Nanobody recognition of a Corynebacterium N-acetyltransferase

The target is an N-acetyltransferase from Corynebacterium, with the sequence: MTLVDKKNNDVSVSRNEAESRYEITYADAAKPAGFAEYLINDNDRIFYHTEIDDQFGGRGLASILVGEALKDTFPSGQVVVGLCPFVKGHVEKKGYDGAYRDGTKDDMAFIREMKR

The starting nanobody, numbered sequentially like the target, is: EVQLVESGGGLVQPGGSLRLSCAASGRISESYVMGWFRQAPGKGRELVASIMWSSDISYYPDSVEGRFTISRDNAKRMVYLQMNSLRAEDTAVYYCAAAKGIDRIEKAEYWGQGTQVTVSS

Here is the predicted structure of the unmutated complex.
């Protein structure tokens, strides 16, 4: 599936399971332009950080990245937890057909413990 | 760039209370996490509270849970630490810190100058 940024440049989104993150990458680029990090706790997929490299700001990349991450997560049956404000905002504006909940202080504590 | 200035430290008796303030200036986005750290003499710096800039979701270690409360006022660009039931072991320099991301607060890139809190009878 061909995805394009606001400047009509080709991008792709992939899941990097080893790094527990979704990555958005320009065609032929050696490294990602941005990523959305997650951790799994039981059946919760907790999205806790979304980042786009500053040089690629203003191109709609974060919206593309999060949209594709949620599409990929949907068949897993996991609950999307919007601890990251970008994921939470995306669900509030665009919706999501799967299971979703807002992040809580317990989720924040889990992320901090696991990334210690 | 983010700049942080603490105030409100001082001398207080055991069992007393203090409220620390952190004035933030510069570009702070909704992805930021604000935190309070402390460093006692001869010890490493430790996180005592953190809060998301975008919400009231907060974290406390067991040592201060129930006694310390972090809060924010985004309109005034302020972060506060209410410290109650203070003990001698709470004596430390307290620092305000900011980072872009929950797991980035431990290695925050922005720090205030620190404010001394001394709990002594």
């Amino acid at each position: 599936m061909t995805l394009v940024d606001k400047k009509n440049n080709d991008v792709s989104v992939s899941r990097n399971e080893a790094e527990s993150r979704y990555e958005i990458t320009y065609a032929d680029a050696a490294k990602p332009a941005g990523f959305a990090e997650y951790l799994i706790n039981d059946n919760d997929r907790i999205f806790y950080h979304t980042e786009i490299d500053d040089q690629f700001g203003g191109r709609g990349l974060a919206s593309i990245l999060v949209g594709e991450a949620l599409k990929d997560t949907f068949p897993s049956g996991q609950v999307v937890v919007g601890l990251c404000p970008f994921v939470k905002g995306h669900v509030e504006k665009k919706g999501y057909d799967g299971a979703y909940r807002d992040g809580t202080k317990d989720d924040m504590a889990f992320i901090r413990e696991m990334k210690r | 760039e983010v700049q942080l200035v603490e105030s409100g430290g001082g001398l207080v008796q055991p069992g007393g209370s203090l409220r620390l303030s952190c004035a933030a200036s510069g570009r702070i986005s909704e992805s930021y996490v604000m935190g309070w750290f402390r460093q006692a003499p001869g010890k490493g710096r430790e996180l005592v509270a953190s809060i998301m800039w975008s919400s009231d979701i907060s974290y406390y270690p067991d040592s201060v849970e129930g006694r310390f409360t972090i809060s924010r006022d985004n309109a005034k660009r302020m972060v506060y630490l209410q410290m109650n039931s203070l003990r001698a072991e709470d004596t430390a320099v307290y620092y305000c810190a900011a980072a872009k991301g929950i797991d980035r607060i431990e290695k925050a890139e922005y720090w205030g100058q620190g404010t001394q809190v001394t709990v002594s009878s």

Nothing here was measured: all structures and effects on binding are computational predictions.

1. S29P, in CDR1 of the starting binder, is predicted to improve binding. Neither serine nor proline holds a steady contact with the target, but in CDR3 the binder's K100 gains a salt bridge to target E51. Proline restricts the backbone, so the benefit may come indirectly through loop shape. This variant becomes the template, the best design so far, on which the next substitutions are made.

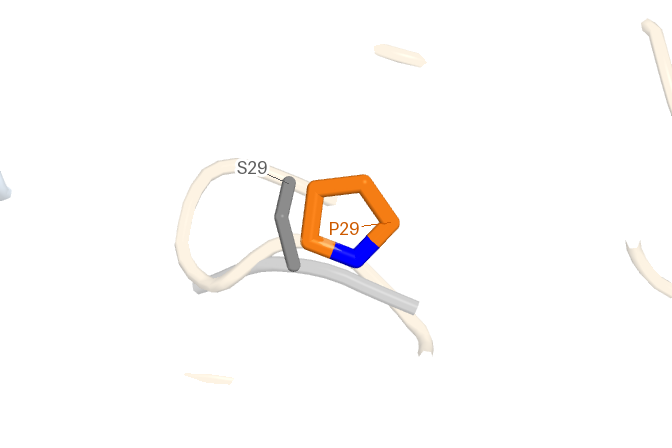
S29P is shown with the old side chain in gray and the new in orange; target residues, blue in the close-ups, are too distant to appear here. Throughout, dashed lines are the polar contacts of just the one model drawn; the discussion ignores those that don't recur across predictions.

2. With E30I/S54A/I102P/R104L, computed binding goes down sharply. In CDR3, leucine gives up the salt bridge from R104 to target E37 and its packing on target H49. P102 reaches target Y48 and keeps M108, but leaves L83, I111 and R112. The binder's I30 and A54 both rest on target P85. New contacts elsewhere evidently do not compensate, although the loss cannot be assigned to one substitution. The template stays.

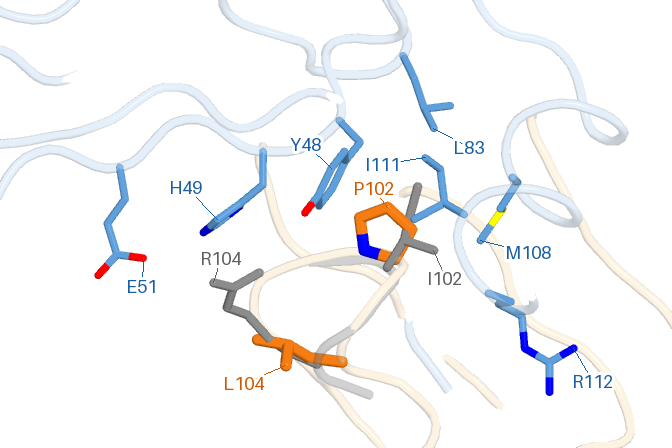
I102P and R104L are shown with target Y48, H49, E51, L83, M108, I111 and R112.

3. E106D leaves predicted binding about level. The shorter aspartate in CDR3 makes the same salt bridge to target R112 as glutamate, so either acid seems adequate in this setting. The substitution is not kept.

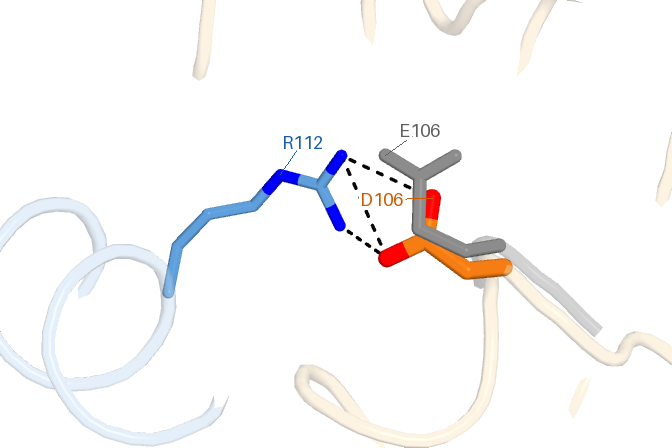
E106D is shown with target R112.

4. P29S/S58T/K100R/R104Q comes out far behind in the prediction. The binder's R100 keeps the salt bridge to target E51, adds one to D54 and forms a backbone hydrogen bond with H49. Neutral Q104, however, loses the pairing with target E37 and only grazes H49 and E51, while T58 remains as peripheral as serine. Removing the charge at 104 and undoing the helpful proline are both plausible costs. The template is unchanged.

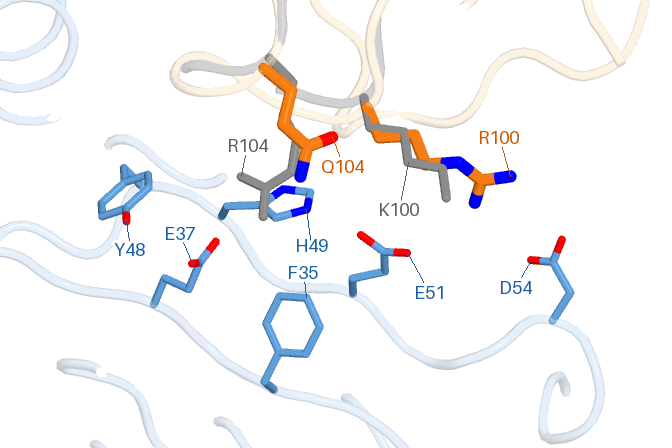
K100R and R104Q are shown with target residues including E37, H49, E51 and D54.

5. S31I/S58G/Y59L/K100W is a much poorer predicted binder and is discarded. No reliable bound arrangement emerges, so the new side chains cannot be assigned contacts. In the template, Y59 in CDR2 lies against target M108 and R112, K100 pairs with target E51, and both serines are marginal. Tryptophan cannot supply that salt bridge, which may be part of the problem.

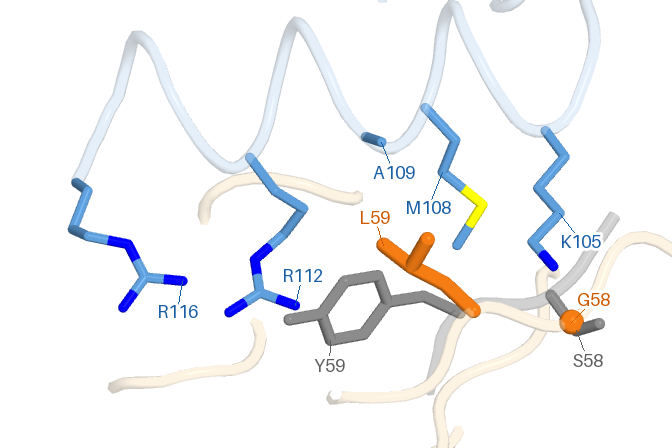
Y59L and S58G are shown with target K105, M108, A109, R112 and R116.

6. Computed binding goes up with E30I/Y59V/E106D/K107R. I30 gives CDR1 a hydrophobic contact with target P85 and F86, where glutamate hardly reached P85. V59 packs along the target helix at K105, M108 and A109, whereas tyrosine lay on M108 and R112. The binder's L47 and I105 now cover target R112, and its framework E65 pairs with target K105. D106 retains the bridge to target R112, and R107 brushes K115 and R116. A closer nonpolar fit is a reasonable explanation, though the substitutions act together. All four enter the template.

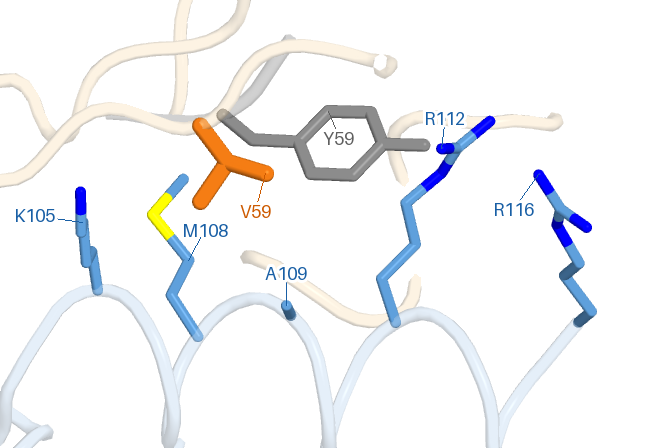
Y59V is shown with target K105, M108, A109, R112 and R116.

7. I30E/V59Y/I102V/R107K is predicted to impair binding severely. It reverses most of the previous round: E30 loses target F86, Y59 shifts from target K105 toward R112, and K107 has no lasting contact. The smaller V102 holds target M108 and I111 but not L83 or R112, and the binder's I105 also leaves R112. Extra packing by the binder's I57 apparently cannot offset these losses, and the template is retained.

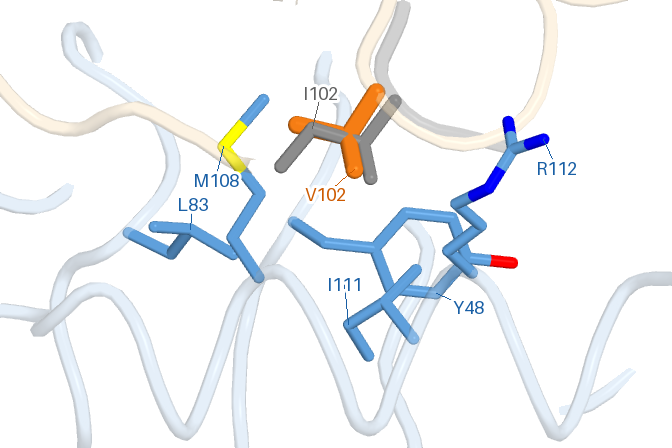
I102V is shown with target Y48, L83, M108, I111 and R112.

8. I102P/R104K comes out ahead in the prediction. P102 packs on target Y48 and I111, giving up L83, M108 and R112, while the binder's V33 takes up contact with M108. K104 only skims target E37, so arginine's salt bridge proves dispensable here, and the binder's K100 gains a backbone hydrogen bond with target H49. Proline may set CDR3 in a favorable shape. It also appeared in the unfavorable round 2, so either its companions there were costly or its value depends on context. Both substitutions are carried forward.

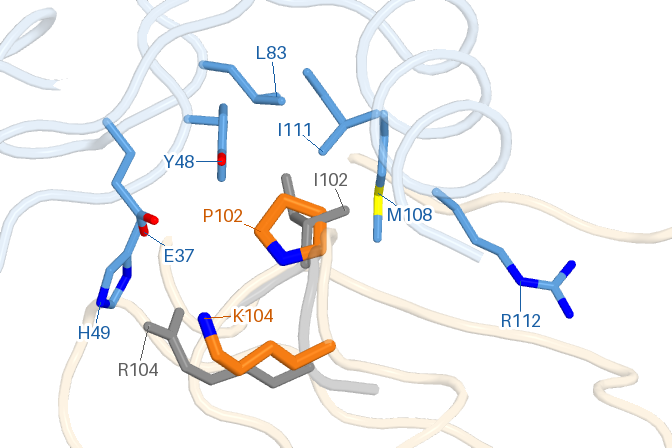
I102P and R104K are shown with target residues including E37, Y48, H49, M108 and I111.

9. M52W sends computed binding steeply down. Tryptophan keeps this CDR2 position against target L83 and M108 and adds P85, but the binder's P102 loses target Y48. The rigid indole may disturb neighboring packing in a space that flexible methionine fills comfortably. More contact at one position need not improve the whole interface, and the template keeps methionine.

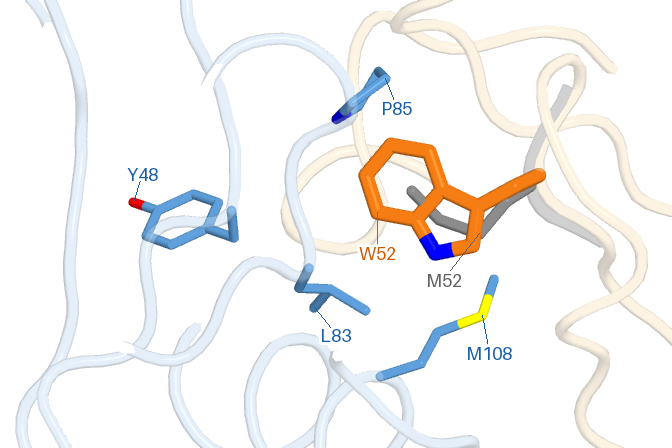
M52W is shown with target Y48, L83, P85 and M108.

10. S50G/I51L/S58K/P102T is a far poorer predicted binder and is set aside. The complex is too uncertain for its contacts to be read. In the template, S50 and I51 lie at the margin of target M108, S58 at the margin of target K105, and P102 packs on target Y48 and I111. Losing the proline ring or placing lysine near a target lysine could each be costly, but the effects cannot be separated.

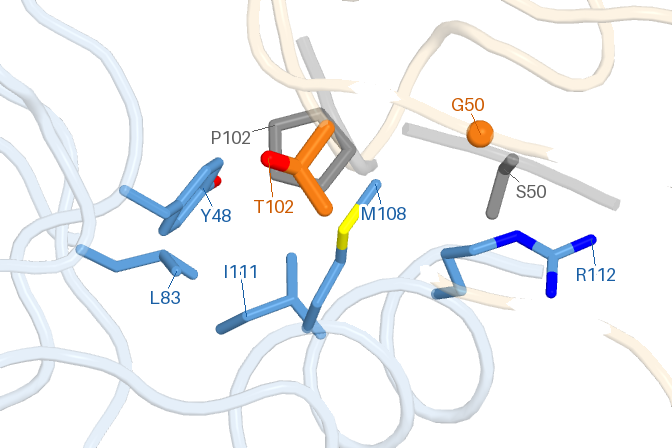
P102T and S50G are shown with target Y48, L83, M108, I111 and R112.

11. I57R/S58A falls far behind in the prediction. In CDR2, isoleucine packs on target K105 and M108; arginine abandons M108, lies along G103, T104 and K105, and hydrogen-bonds to the G103 backbone. A58, like serine, has only a glancing contact with target K105. The likely cost is trading nonpolar cover of the methionine for a positive charge beside a lysine. Neither substitution is adopted.

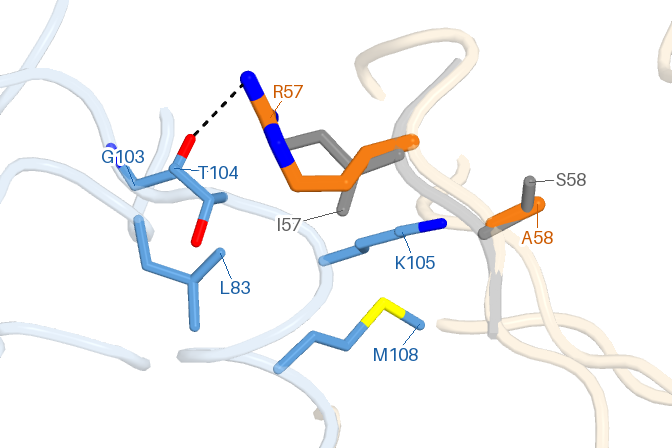
I57R and S58A are shown with target L83, G103, T104, K105 and M108.

12. S50T/D103F is predicted to impair binding heavily. The binder's D103 sits near the like charge of target E37, yet packs on Y48 and K115. Phenylalanine removes the apparent repulsion but settles on target I111 instead, while T50 stays marginal to target M108. Farther away, the binder's I30 loses target F86, and its V59 and E65 lose target K105. This suggests a wider shift in how the binder sits. The template stands.

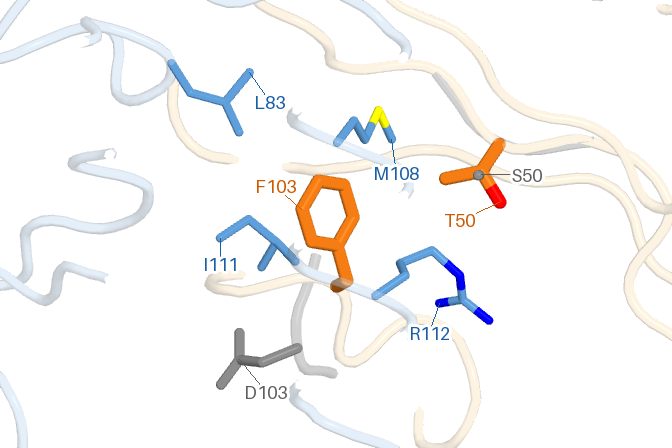
D103F and S50T are shown with target L83, M108, I111 and R112, with the old binder laid onto the new pose.

13. Computed binding goes down with S54Y/I57N. The small S54 fits against target P85, whereas tyrosine finds no stable partner. N57 hydrogen-bonds to the backbone of target G103 and K105 but leaves M108, and the binder's V59 and E65 lose target K105. As in round 11, polar bonds from position 57 seem a poor exchange for hydrophobic packing, though the tyrosine may share the cost. The template is kept.

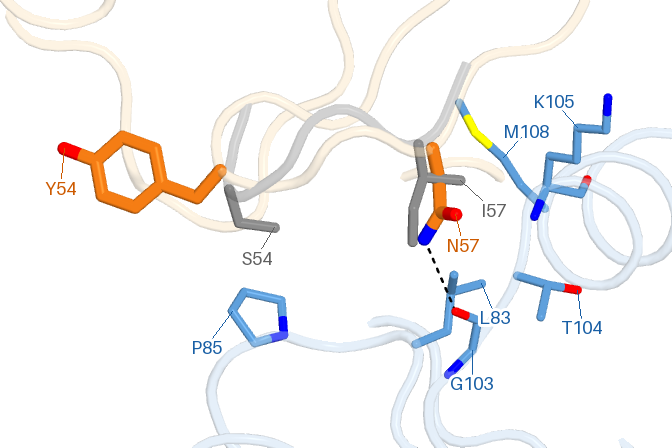
I57N and S54Y are shown with target L83, P85, G103, T104, K105 and M108.

14. P102D/D103Y comes out well behind in the prediction, by a large margin, and is not retained. No dependable pose is found. The template's P102 and D103 together contact target Y48, I111 and K115, so a charge in place of the nonpolar ring and a bulky aromatic beside it may both disrupt this part of CDR3.

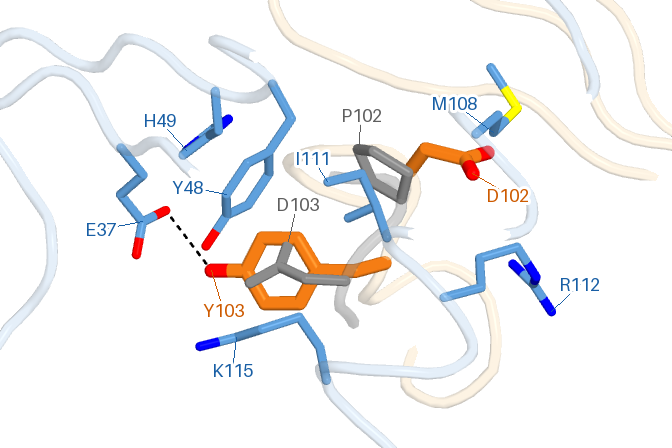
D103Y and P102D are shown with target residues including E37, Y48, I111, R112 and K115.

15. D106E is a poorer predicted binder. Glutamate keeps the salt bridge to target R112 and even reaches R116, so the contacts do not explain the decline. The same pair of acids was interchangeable in round 3, which suggests that the preferred length depends on the surrounding residues. Aspartate stays in the template.

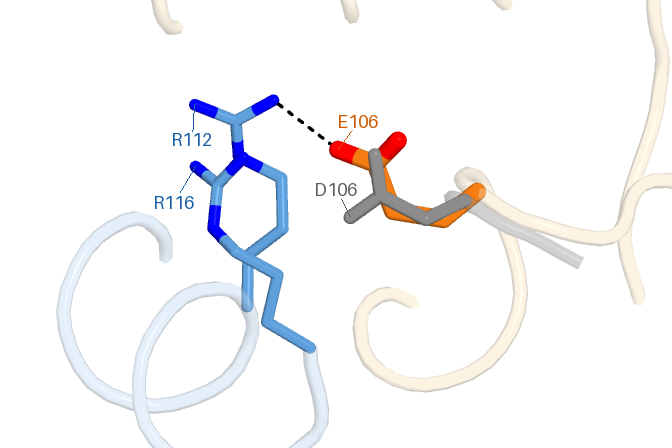
D106E is shown with target R112 and R116.

16. For I51F/D103E, computed binding drops sharply. E103 packs on target Y48 and K115 and remains near E37, just as aspartate does, and F51 is no more engaged with target M108 than isoleucine. The visible losses are remote: the binder's I30 leaves target F86, and its V59 leaves target A109. The larger side chains may alter the loops indirectly, but the local contacts give no clear cause. The template carries on unchanged.

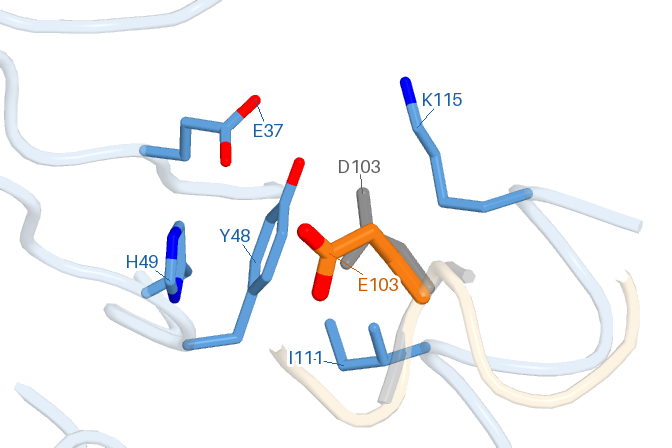
D103E is shown with target E37, Y48, H49, I111 and K115.

17. S50D/V59F/I105T/D106L is predicted to impair binding greatly. D50 gains a salt bridge to target R112, while L106 loses the one aspartate made. F59 forfeits valine's packing on target K105, M108 and A109, and both F59 and T105 merely graze target R112. The binder's L47 also leaves that arginine, and its R107 loses a hydrogen bond to the backbone of target K115. A relocated salt bridge seems unable to replace the packing along this helix, and the variant is dropped.

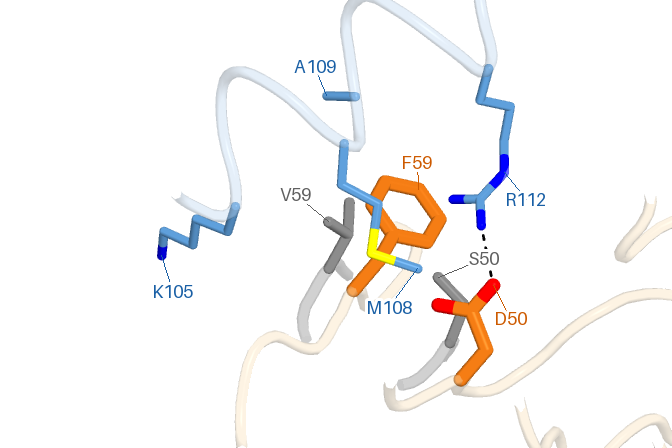
V59F and S50D are shown with target K105, M108, A109 and R112.

The best design overall is the template from round 8, carrying S29P/E30I/Y59V/I102P/R104K/E106D/K107R. It is a far better predicted binder than the start, with a confidently modelled interface. Its sequence is: EVQLVESGGGLVQPGGSLRLSCAASGRIPISYVMGWFRQAPGKGRELVASIMWSSDISVYPDSVEGRFTISRDNAKRMVYLQMNSLRAEDTAVYYCAAAKGPDKIDRAEYWGQGTQVTVSS

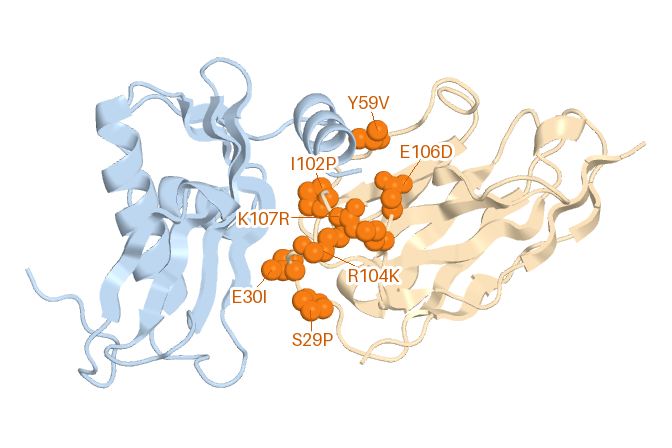
The whole final complex is shown with the target in pale blue, the binder in pale orange and the side chains that differ from the start as orange spheres.

The predictions favor close nonpolar packing along the target helix that runs through K105, M108 and R112. The binder's V33, M52, I57 and V59 surround target M108, and its L47 and I105 lie against target R112. Toward the edge, binder I30 covers target F86 and the small S54 meets target P85. Compact or flexible side chains seem to suit these sites. Proline is favored at binder position 29 and, alongside K104, at position 102, where it meets target Y48 and I111.

Complementary charges frame this packing: binder E65 with target K105, binder K100 with target E51, and binder D106 with target R112. The binder's R107 adds a hydrogen bond to the target K115 backbone. Aspartate remains the preferred residue at binder position 103 despite the nearby target E37, since every variant replacing it fares much worse in the prediction.

On the binder, the predictions argue most directly against tryptophan at 52 and, in the final setting, glutamate at 106. Evidence from combined substitutions also weighs against polar residues at 57, aromatics at 54, 59 or 103, and loss of the positive charge at 100 or 104. They favor preserving the fit of the whole surface over adding an isolated salt bridge or hydrogen bond.